The target is a cytotoxin, and the binder is a nanobody (VHH), each numbered sequentially along the chain shown.

Target sequence: MKIYYSQLFKEKVNKLPPDVKKILKKKLELLLQNPYHPSLRTKKIQGTKDIFETSITMGIRLTWQYKEDGIILRNIGEHDKTLKNP

Starting nanobody: QVQLQESGGGLVQSGGSLRLSCAASRNDLSFFWMGWYRQAPGNQRELVASILNDGGTDYVDSVKGRFTISRDIAENTVYLQMNSLNPEDTAVYYCKGEFFDGGRLEEYWGKGTQVTVSS

Co-folded model of the target and the binder:
């Protein structure tokens, strides 16, 4: 399974605190194994074309979509801001 | 395509030190995450130390205080300083890197370097 990223994701992830990046790395490994793992709290975002949200920390969300051969990481950051631009 | 080249392995006496290097073949790609794994005969490959592109590090408990991972951004190279080595550290050490490459987060592995610690 391949991991694509948007330019927005790359810019945002590079600004995350190191401890949040460490958690992100672990959560991405879980996401690739099982997107429905309970700790991920994955949900489909209503009103979008199959964009999903996954919890990284209590306040940090990752948005992503399925691609033919993997996933694309779309946006990451604080809950409210991320869901305004998923 | 990125190639990772490990170096610095060898034979060392217990209590000694080695410094491993992992150089990426391209300087124009940024890494997200790089790490050192090791595999001893009969065991599964285990993560030993890792470093994020901002310098944040992590270690497995058995090497904390003895091993230090570091980076040289200009050379696109990651190092593992291994101090106070003991025979249980004997393994093939592999470098792994995850790089932002053309819209994909790509995973690359080195071929490994042998570290042997004699008693």
């Amino acid at each position: 399974m391949k991991i694509y990223y948007s330019q927005l994701f790359k810019e945002k992830v590079n600004k995350l605190p190191p401890d949040v990046k460490k958690i992100l790395k672990k959560k991405l490994e879980l996401l690739l194994q099982n997107p429905y793992h309970p700790s991920l709290r994955t949900k489909k975002i209503q009103g979008t074309k199959d964009i999903f949200e996954t919890s990284i920390t209590m306040g940090i969300r990752l948005t992503w979509q399925y691609k033919e051969d993997g996933i694309i990481l779309r946006n990451i950051g604080e809950h409210d801001k991320t869901l305004k631009n998923p | 395509q990125v190639q990772l080249q490990e170096s610095g392995g060898g034979l060392v006496q217990s209590g000694g030190s080695l410094r491993l290097s992992c150089a990426a073949s391209r300087n124009d790609l940024s890494f997200f995450w790089m790490g050192w794994y090791r595999q001893a005969p009969g065991n599964q490959r285990e993560l030993v130390a890792s470093i994020l592109n901002d310098g944040g590090t992590d270690y497995v408990d058995s090497v904390k205080g003895r091993f230090t991972i570091s980076r040289d951004i200009a050379e696109n190279t990651v190092y593992l300083q291994m101090n106070s080595l003991n025979p249980e550290d004997t393994a093939v050490y592999y470098c792994k890197g995850e790089f932002f490459d053309g819209g994909r987060l790509e995973e690359y592995w080195g071929k490994g370097t042998q570290v042997t610690v004699s008693s």

All structures and binding changes here are computed predictions, not measurements.

## Trial 1: Gly55Val/Gly103Asp/Arg104Glu/Leu105Val

In the binder's CDR3, Gly103 and Leu105 form backbone hydrogen bonds with target Tyr5 and Ile3, respectively, while Arg104 lies against target Lys2 and Tyr4. Gly55, in CDR2, has no steady contact.

These mutations are expected to weaken the complex greatly, so the starting design remains the running best. No reliable pose emerges. Disturbed pairing with the target strand is plausible, but no single mutation can be blamed.

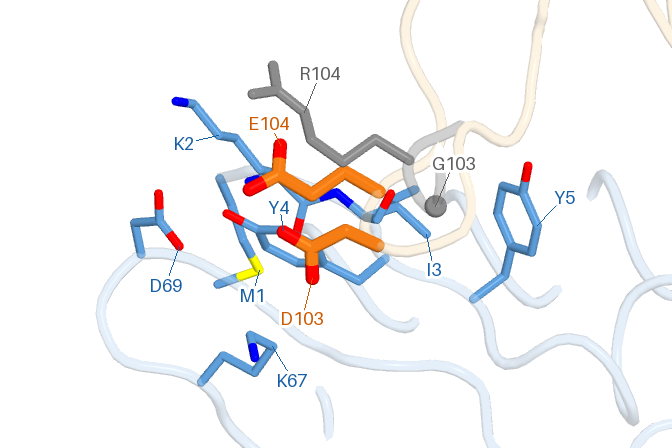
Arg104Glu and Gly103Asp overlaid on the earlier pose near target Lys2, Tyr4 and Tyr5, with old side chains gray, new ones orange and target residues blue. In every panel, a dashed line is a polar contact in that particular model; the discussion ignores those that don't recur across predictions.

## Trial 2: Asp101Leu/Arg104Val

Binder Asp101 only grazes target Tyr5, and Arg104 holds its positive charge near that of target Lys2.

Predicted affinity is far higher, and this variant becomes the running best. Leu101 makes a backbone hydrogen bond to target Tyr5, while Val104 keeps the packing against target Tyr4. Relief of charge repulsion probably helps, and valine suits an extended strand, though the two mutations are not tested separately.

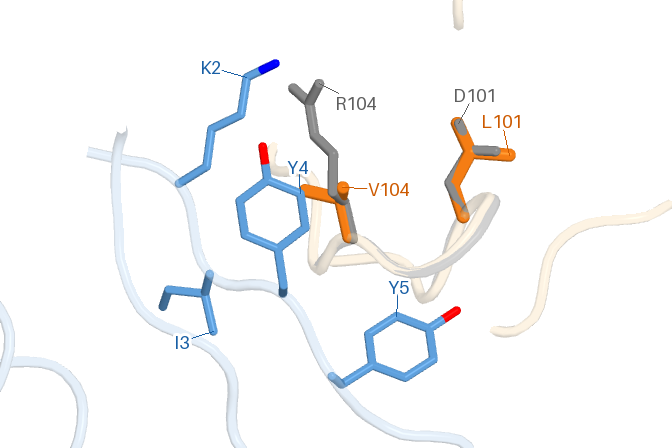
Arg104Val and Asp101Leu beside target Lys2, Ile3, Tyr4 and Tyr5.

## Trial 3: Leu29Val/Met34Ala/Asn53Asp/Leu101Glu

Binder Asn53 hydrogen-bonds to target Asn14 and Lys21, and Leu101 to target Tyr5. The CDR1 residues Leu29 and Met34 have no steady contact.

Introduced together, the mutations are a large predicted setback and are dropped. The nanobody sits differently, with none of the four new residues steadily touching the target. The added negative charges or poorer internal packing around Ala34 could be responsible.

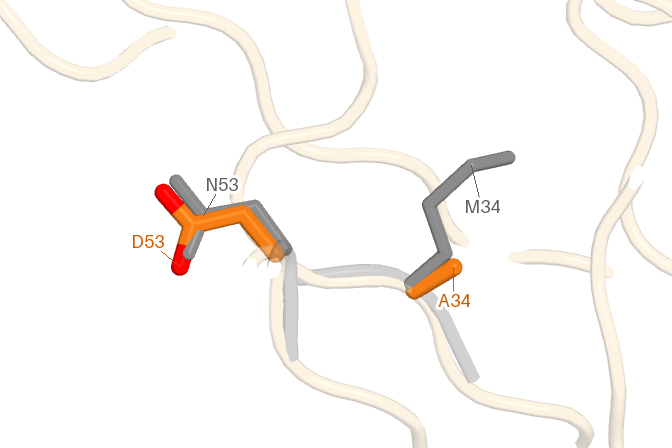
Asn53Asp and Met34Ala, with the old binder overlaid on the new pose.

## Trial 4: Leu52Ile/Asp54Glu/Thr57Val/Leu105Phe

Binder Leu52 rests on target Lys21, and Asp54 forms a salt bridge with that lysine while touching target Pro18. Thr57 and Leu105 make backbone hydrogen bonds to target Lys22 and Ile3, respectively.

The variant is modelled as a far worse binder than the running best and is set aside. It cannot be placed with confidence. Every charge is preserved, which suggests that side-chain shape matters somewhere among these positions.

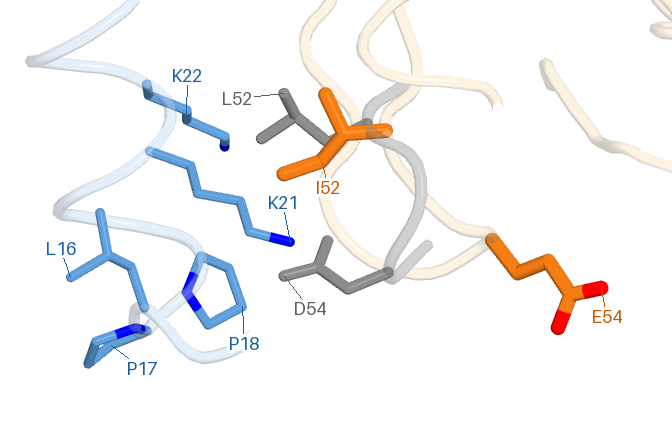
Leu52Ile and Asp54Glu overlaid on the earlier pose near target Pro18, Lys21 and Lys22.

## Trial 5: Phe100Trp

Phe100, in the binder's CDR3, sits between target Tyr5 on the strand and target Lys10 on a helix.

The prediction classes this mutation as affinity-enhancing, and it is carried forward. Trp100 keeps both contacts and also reaches target Phe9 and Val13, so the larger ring probably fills this hydrophobic patch better. Elsewhere, binder Phe32 gains contact with target Lys25. Binder Asn53 loses its hydrogen bonds to the target, which therefore seem dispensable.

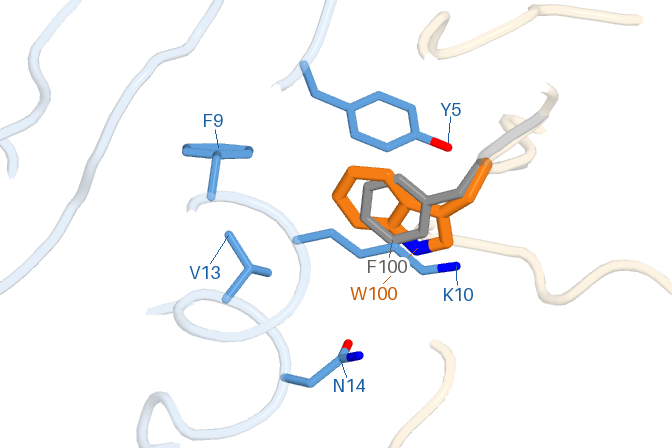
Phe100Trp among target Tyr5, Phe9, Lys10, Val13 and Asn14.

## Trial 6: Gly103Ala

Binder Gly103 pairs backbone to backbone with target Tyr5, and alanine adds just a methyl group.

With this mutation, the complex is predicted to be far less stable, so glycine stays. No dependable binding mode is found. The position likely needs either a very close approach to the strand or a backbone conformation that glycine adopts most easily.

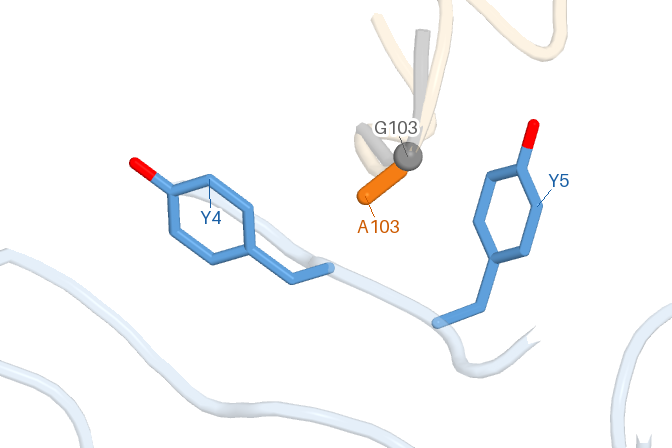
Gly103Ala beside target Tyr4 and Tyr5.

## Trial 7: Leu52Arg/Gly56Ser

Binder Leu52 now lies against target Lys21 and Lys22, and Gly56 brushes the latter.

The pair is expected to weaken the complex sharply and is not kept. The pose is too uncertain to read contacts from, but an arginine beside two lysines would plausibly be repelled.

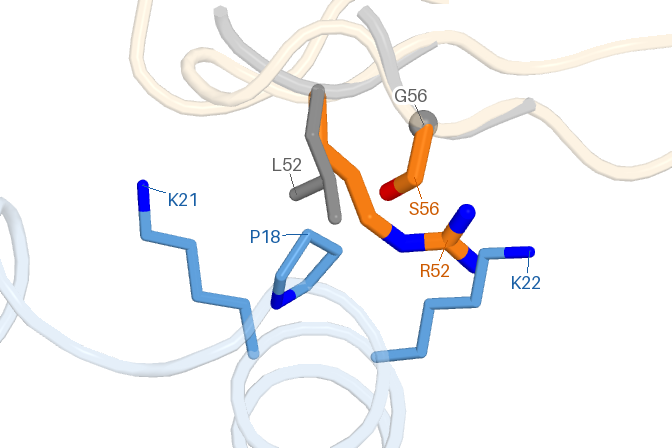
Leu52Arg and Gly56Ser overlaid on the earlier pose near target Pro18, Lys21 and Lys22.

## Trial 8: Gly56Ala/Thr57Ser/Leu101Ile/Leu105Tyr

Binder Gly56 and Thr57 sit by target Lys22, while Leu101 and Leu105 hydrogen-bond to the target strand at Tyr5 and Ile3.

Computed affinity falls far below that of the running best, which stands, and the variant has no trustworthy pose. A bulky tyrosine might disturb the pairing at target Ile3, although the other mutations could contribute.

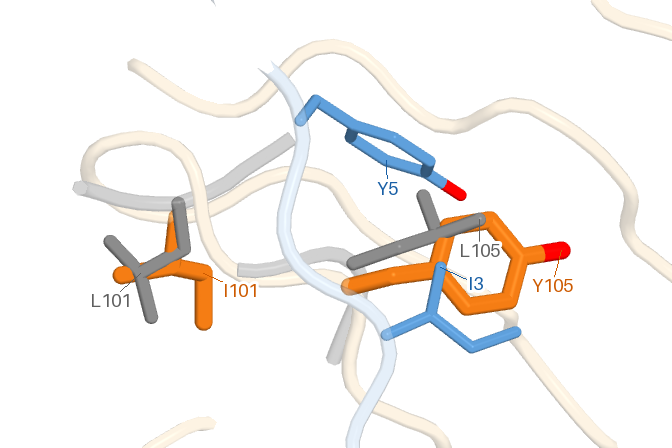
Leu105Tyr and Leu101Ile beside target Ile3 and Tyr5.

## Trial 9: Trp100Phe/Val104Arg

Both mutations restore starting residues. Binder Trp100 covers target Tyr5, Phe9, Lys10 and Val13, and Val104 leans on target Tyr4.

The double reversion is a major setback for predicted binding and is discarded. Phe100 misses target Phe9, and Arg104 again approaches target Lys2. Binder Asn53 recovers its hydrogen bonds, but these apparently cannot offset a smaller ring and renewed repulsion.

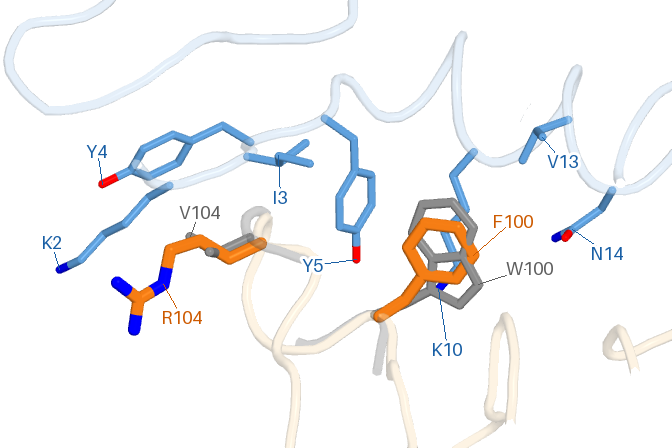
Trp100Phe and Val104Arg near target Lys2, Tyr4, Tyr5, Lys10 and Val13.

## Trial 10: Leu52Phe/Gly103Ile

Binder Leu52 contacts target Lys21 and Lys22, and Gly103 bonds to the backbone of target Tyr5.

This variant is predicted to bind far worse than the running best, which is retained. No convincing pose is found. Since even alanine fares badly at 103, isoleucine could explain the loss, leaving the effect of Phe52 unknown.

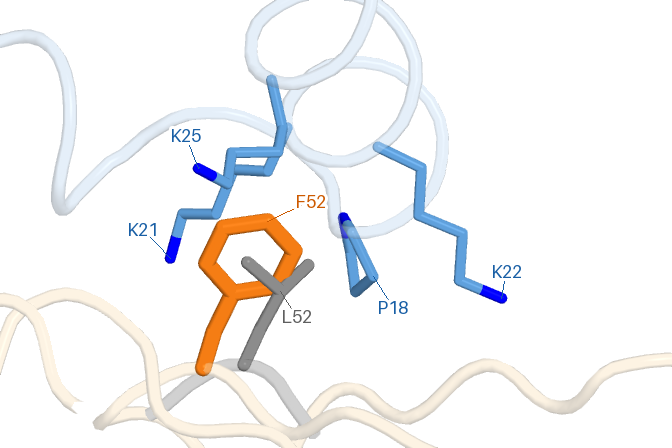
Leu52Phe near target Pro18, Lys21, Lys22 and Lys25.

## Trial 11: Leu29Ile/Thr57Gly/Glu98Asp/Glu107Leu

Binder Glu98 forms a salt bridge with target Lys25, and Thr57 has a backbone hydrogen bond to target Lys22. Neither Leu29 nor Glu107 steadily touches the target.

The set is computed to enhance affinity, and all four mutations enter the running best. Asp98 keeps the salt bridge, Gly57 only skims target Lys22, Leu107 just reaches target Ile3, and Ile29 stays out of contact. Binder Phe32 gains packing against target Leu24, as does Leu52 against target Pro18. The shorter acid may let the loops settle closer, but no mutation can take the credit alone.

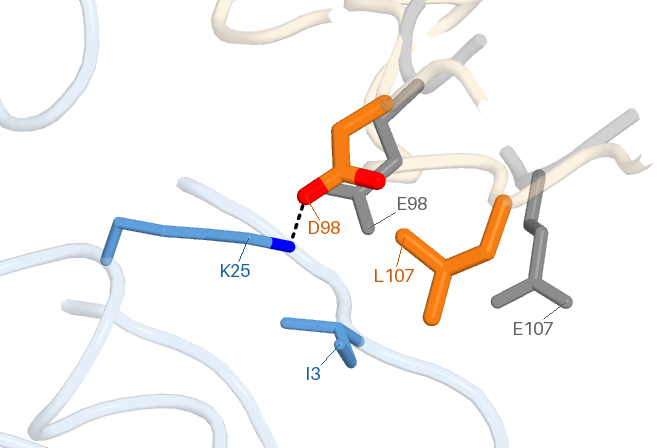
Glu98Asp and Glu107Leu with target Ile3 and Lys25.

## Trial 12: Trp100Asp

The ring of binder Trp100 spans target Tyr5, Phe9, Lys10 and Val13.

With aspartate there, the modelled complex is much less stable, so tryptophan stays. The variant lacks a reliable pose. A short, charged side chain presumably leaves this largely nonpolar patch unfilled and is costly to bury.

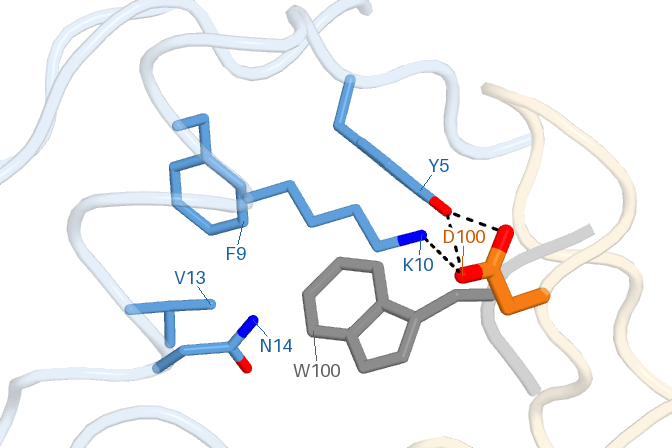
Trp100Asp among target Tyr5, Phe9, Lys10, Val13 and Asn14.

## Trial 13: Trp100Phe/Leu105Glu

Binder Trp100 occupies that same patch, while Leu105 both packs against target Ile3 and pairs with its backbone.

These mutations are expected to weaken the complex severely and are rejected. The binding mode is uncertain. Phenylalanine already trails tryptophan in trial 5, and glutamate probably adds to the loss by putting a charge against the target's isoleucine.

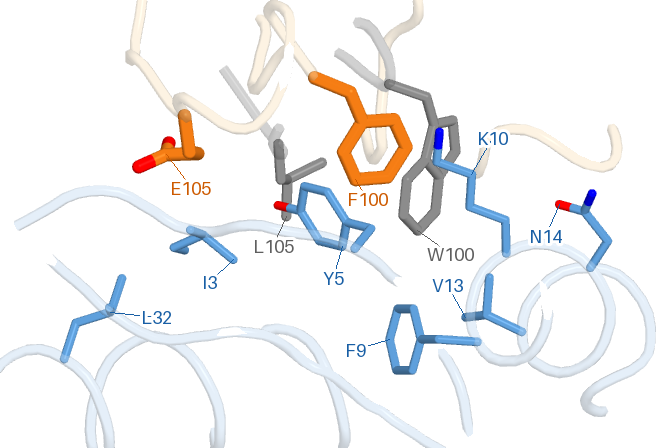
Trp100Phe and Leu105Glu near target Ile3, Tyr5, Phe9, Val13 and Leu32.

## Trial 14: Asp98Glu/Trp100Met

Binder Asp98 pairs with the charge of target Lys25, and Trp100 bridges the target's strand and helix.

Predicted affinity is much lower, leaving the running best unchanged. Glu98 keeps the salt bridge, and Met100 touches the same residues as tryptophan, even adding a backbone hydrogen bond to target Tyr5. Those contacts do not explain the drop. However, binder Phe32 loses its packing against target Leu24 and Lys25, hinting at a looser fit overall.

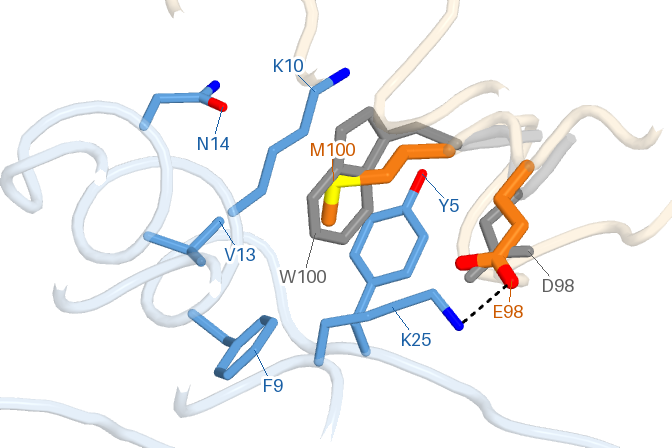
Trp100Met and Asp98Glu with target Tyr5, Phe9, Lys10, Val13 and Lys25.

## Trial 15: Met34Asn

Binder Met34 has no steady contact with the target.

Introducing asparagine is a predicted setback for binding, so methionine stays. Asn34 is also out of contact, while binder Phe32 loses target Leu24 and binder Asn53 regains a hydrogen bond to target Lys21. This position usually points into a nanobody's core, so a polar residue may unsettle the support for CDR1.

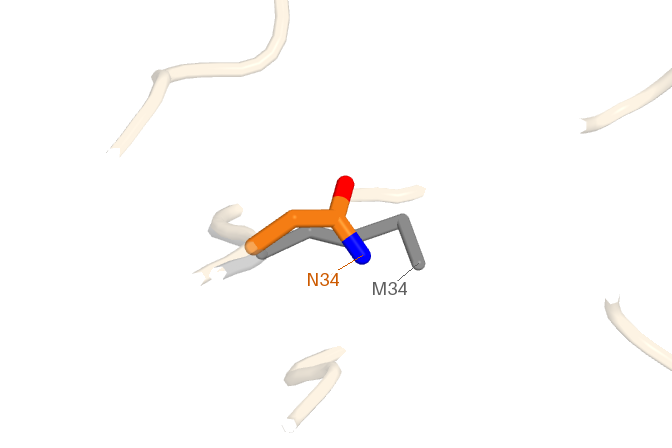
Met34Asn, with no target residue close enough to be drawn.

## Trial 16: Gly56Val/Leu107Gln

Binder Gly56 and Leu107 make only glancing contact with target Lys22 and Ile3, respectively.

The variant is predicted to bind about as well as the running best and does not replace it. Val56 rests on target Pro18, Gln107 grazes target Lys25, and binder Asp58 gains contact with target Lys22. The extra contacts bring no clear benefit, and both positions seem tolerant, unless opposing effects cancel.

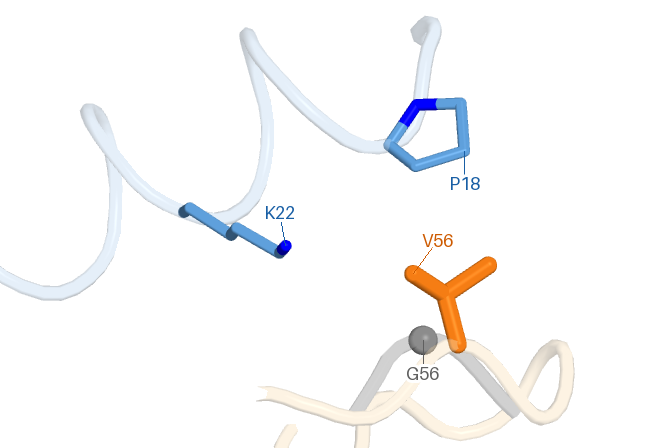
Gly56Val beside target Pro18 and Lys22.

## What this target wants

The best design overall comes from trial 11 and is predicted to bind far better than the start, with a confidently modelled interface. It carries Leu29Ile/Thr57Gly/Glu98Asp/Phe100Trp/Asp101Leu/Arg104Val/Glu107Leu.

Final nanobody: QVQLQESGGGLVQSGGSLRLSCAASRNDISFFWMGWYRQAPGNQRELVASILNDGGGDYVDSVKGRFTISRDIAENTVYLQMNSLNPEDTAVYYCKGDFWLGGVLELYWGKGTQVTVSS

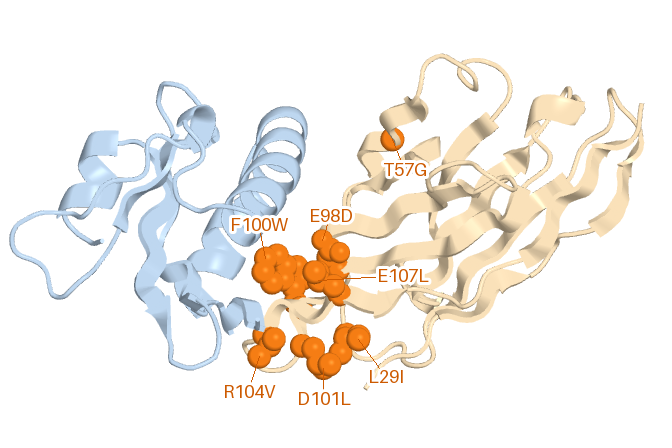
The final complex, with the target pale blue, the binder pale orange and side chains that differ from the start as orange spheres.

The predictions favor a CDR3 that pairs with the target strand from Ile3 to Tyr5, using Leu101, Gly103, an uncharged Val104 and a hydrophobic Leu105. Next to it they favor a large aromatic, Trp100, against target Tyr5, Phe9, Lys10 and Val13. Single mutations support Gly103, Trp100 and the noncontacting Met34, whereas the other preferences rest on combined mutations or modelled contacts.

Along the target's lysine-rich helix, the favored design combines acids with nonpolar packing. Binder Asp54 and Asp98 form salt bridges with target Lys21 and Lys25, respectively, while binder Phe32, Trp33 and Leu52 lie against that helix.

The predictions argue against adding a side chain at binder position 103, shrinking or charging position 100, and making position 34 polar. More tentatively, they disfavor replacing Leu52 or Leu105 and adding positive charge near target Lys2, Lys21 or Lys22.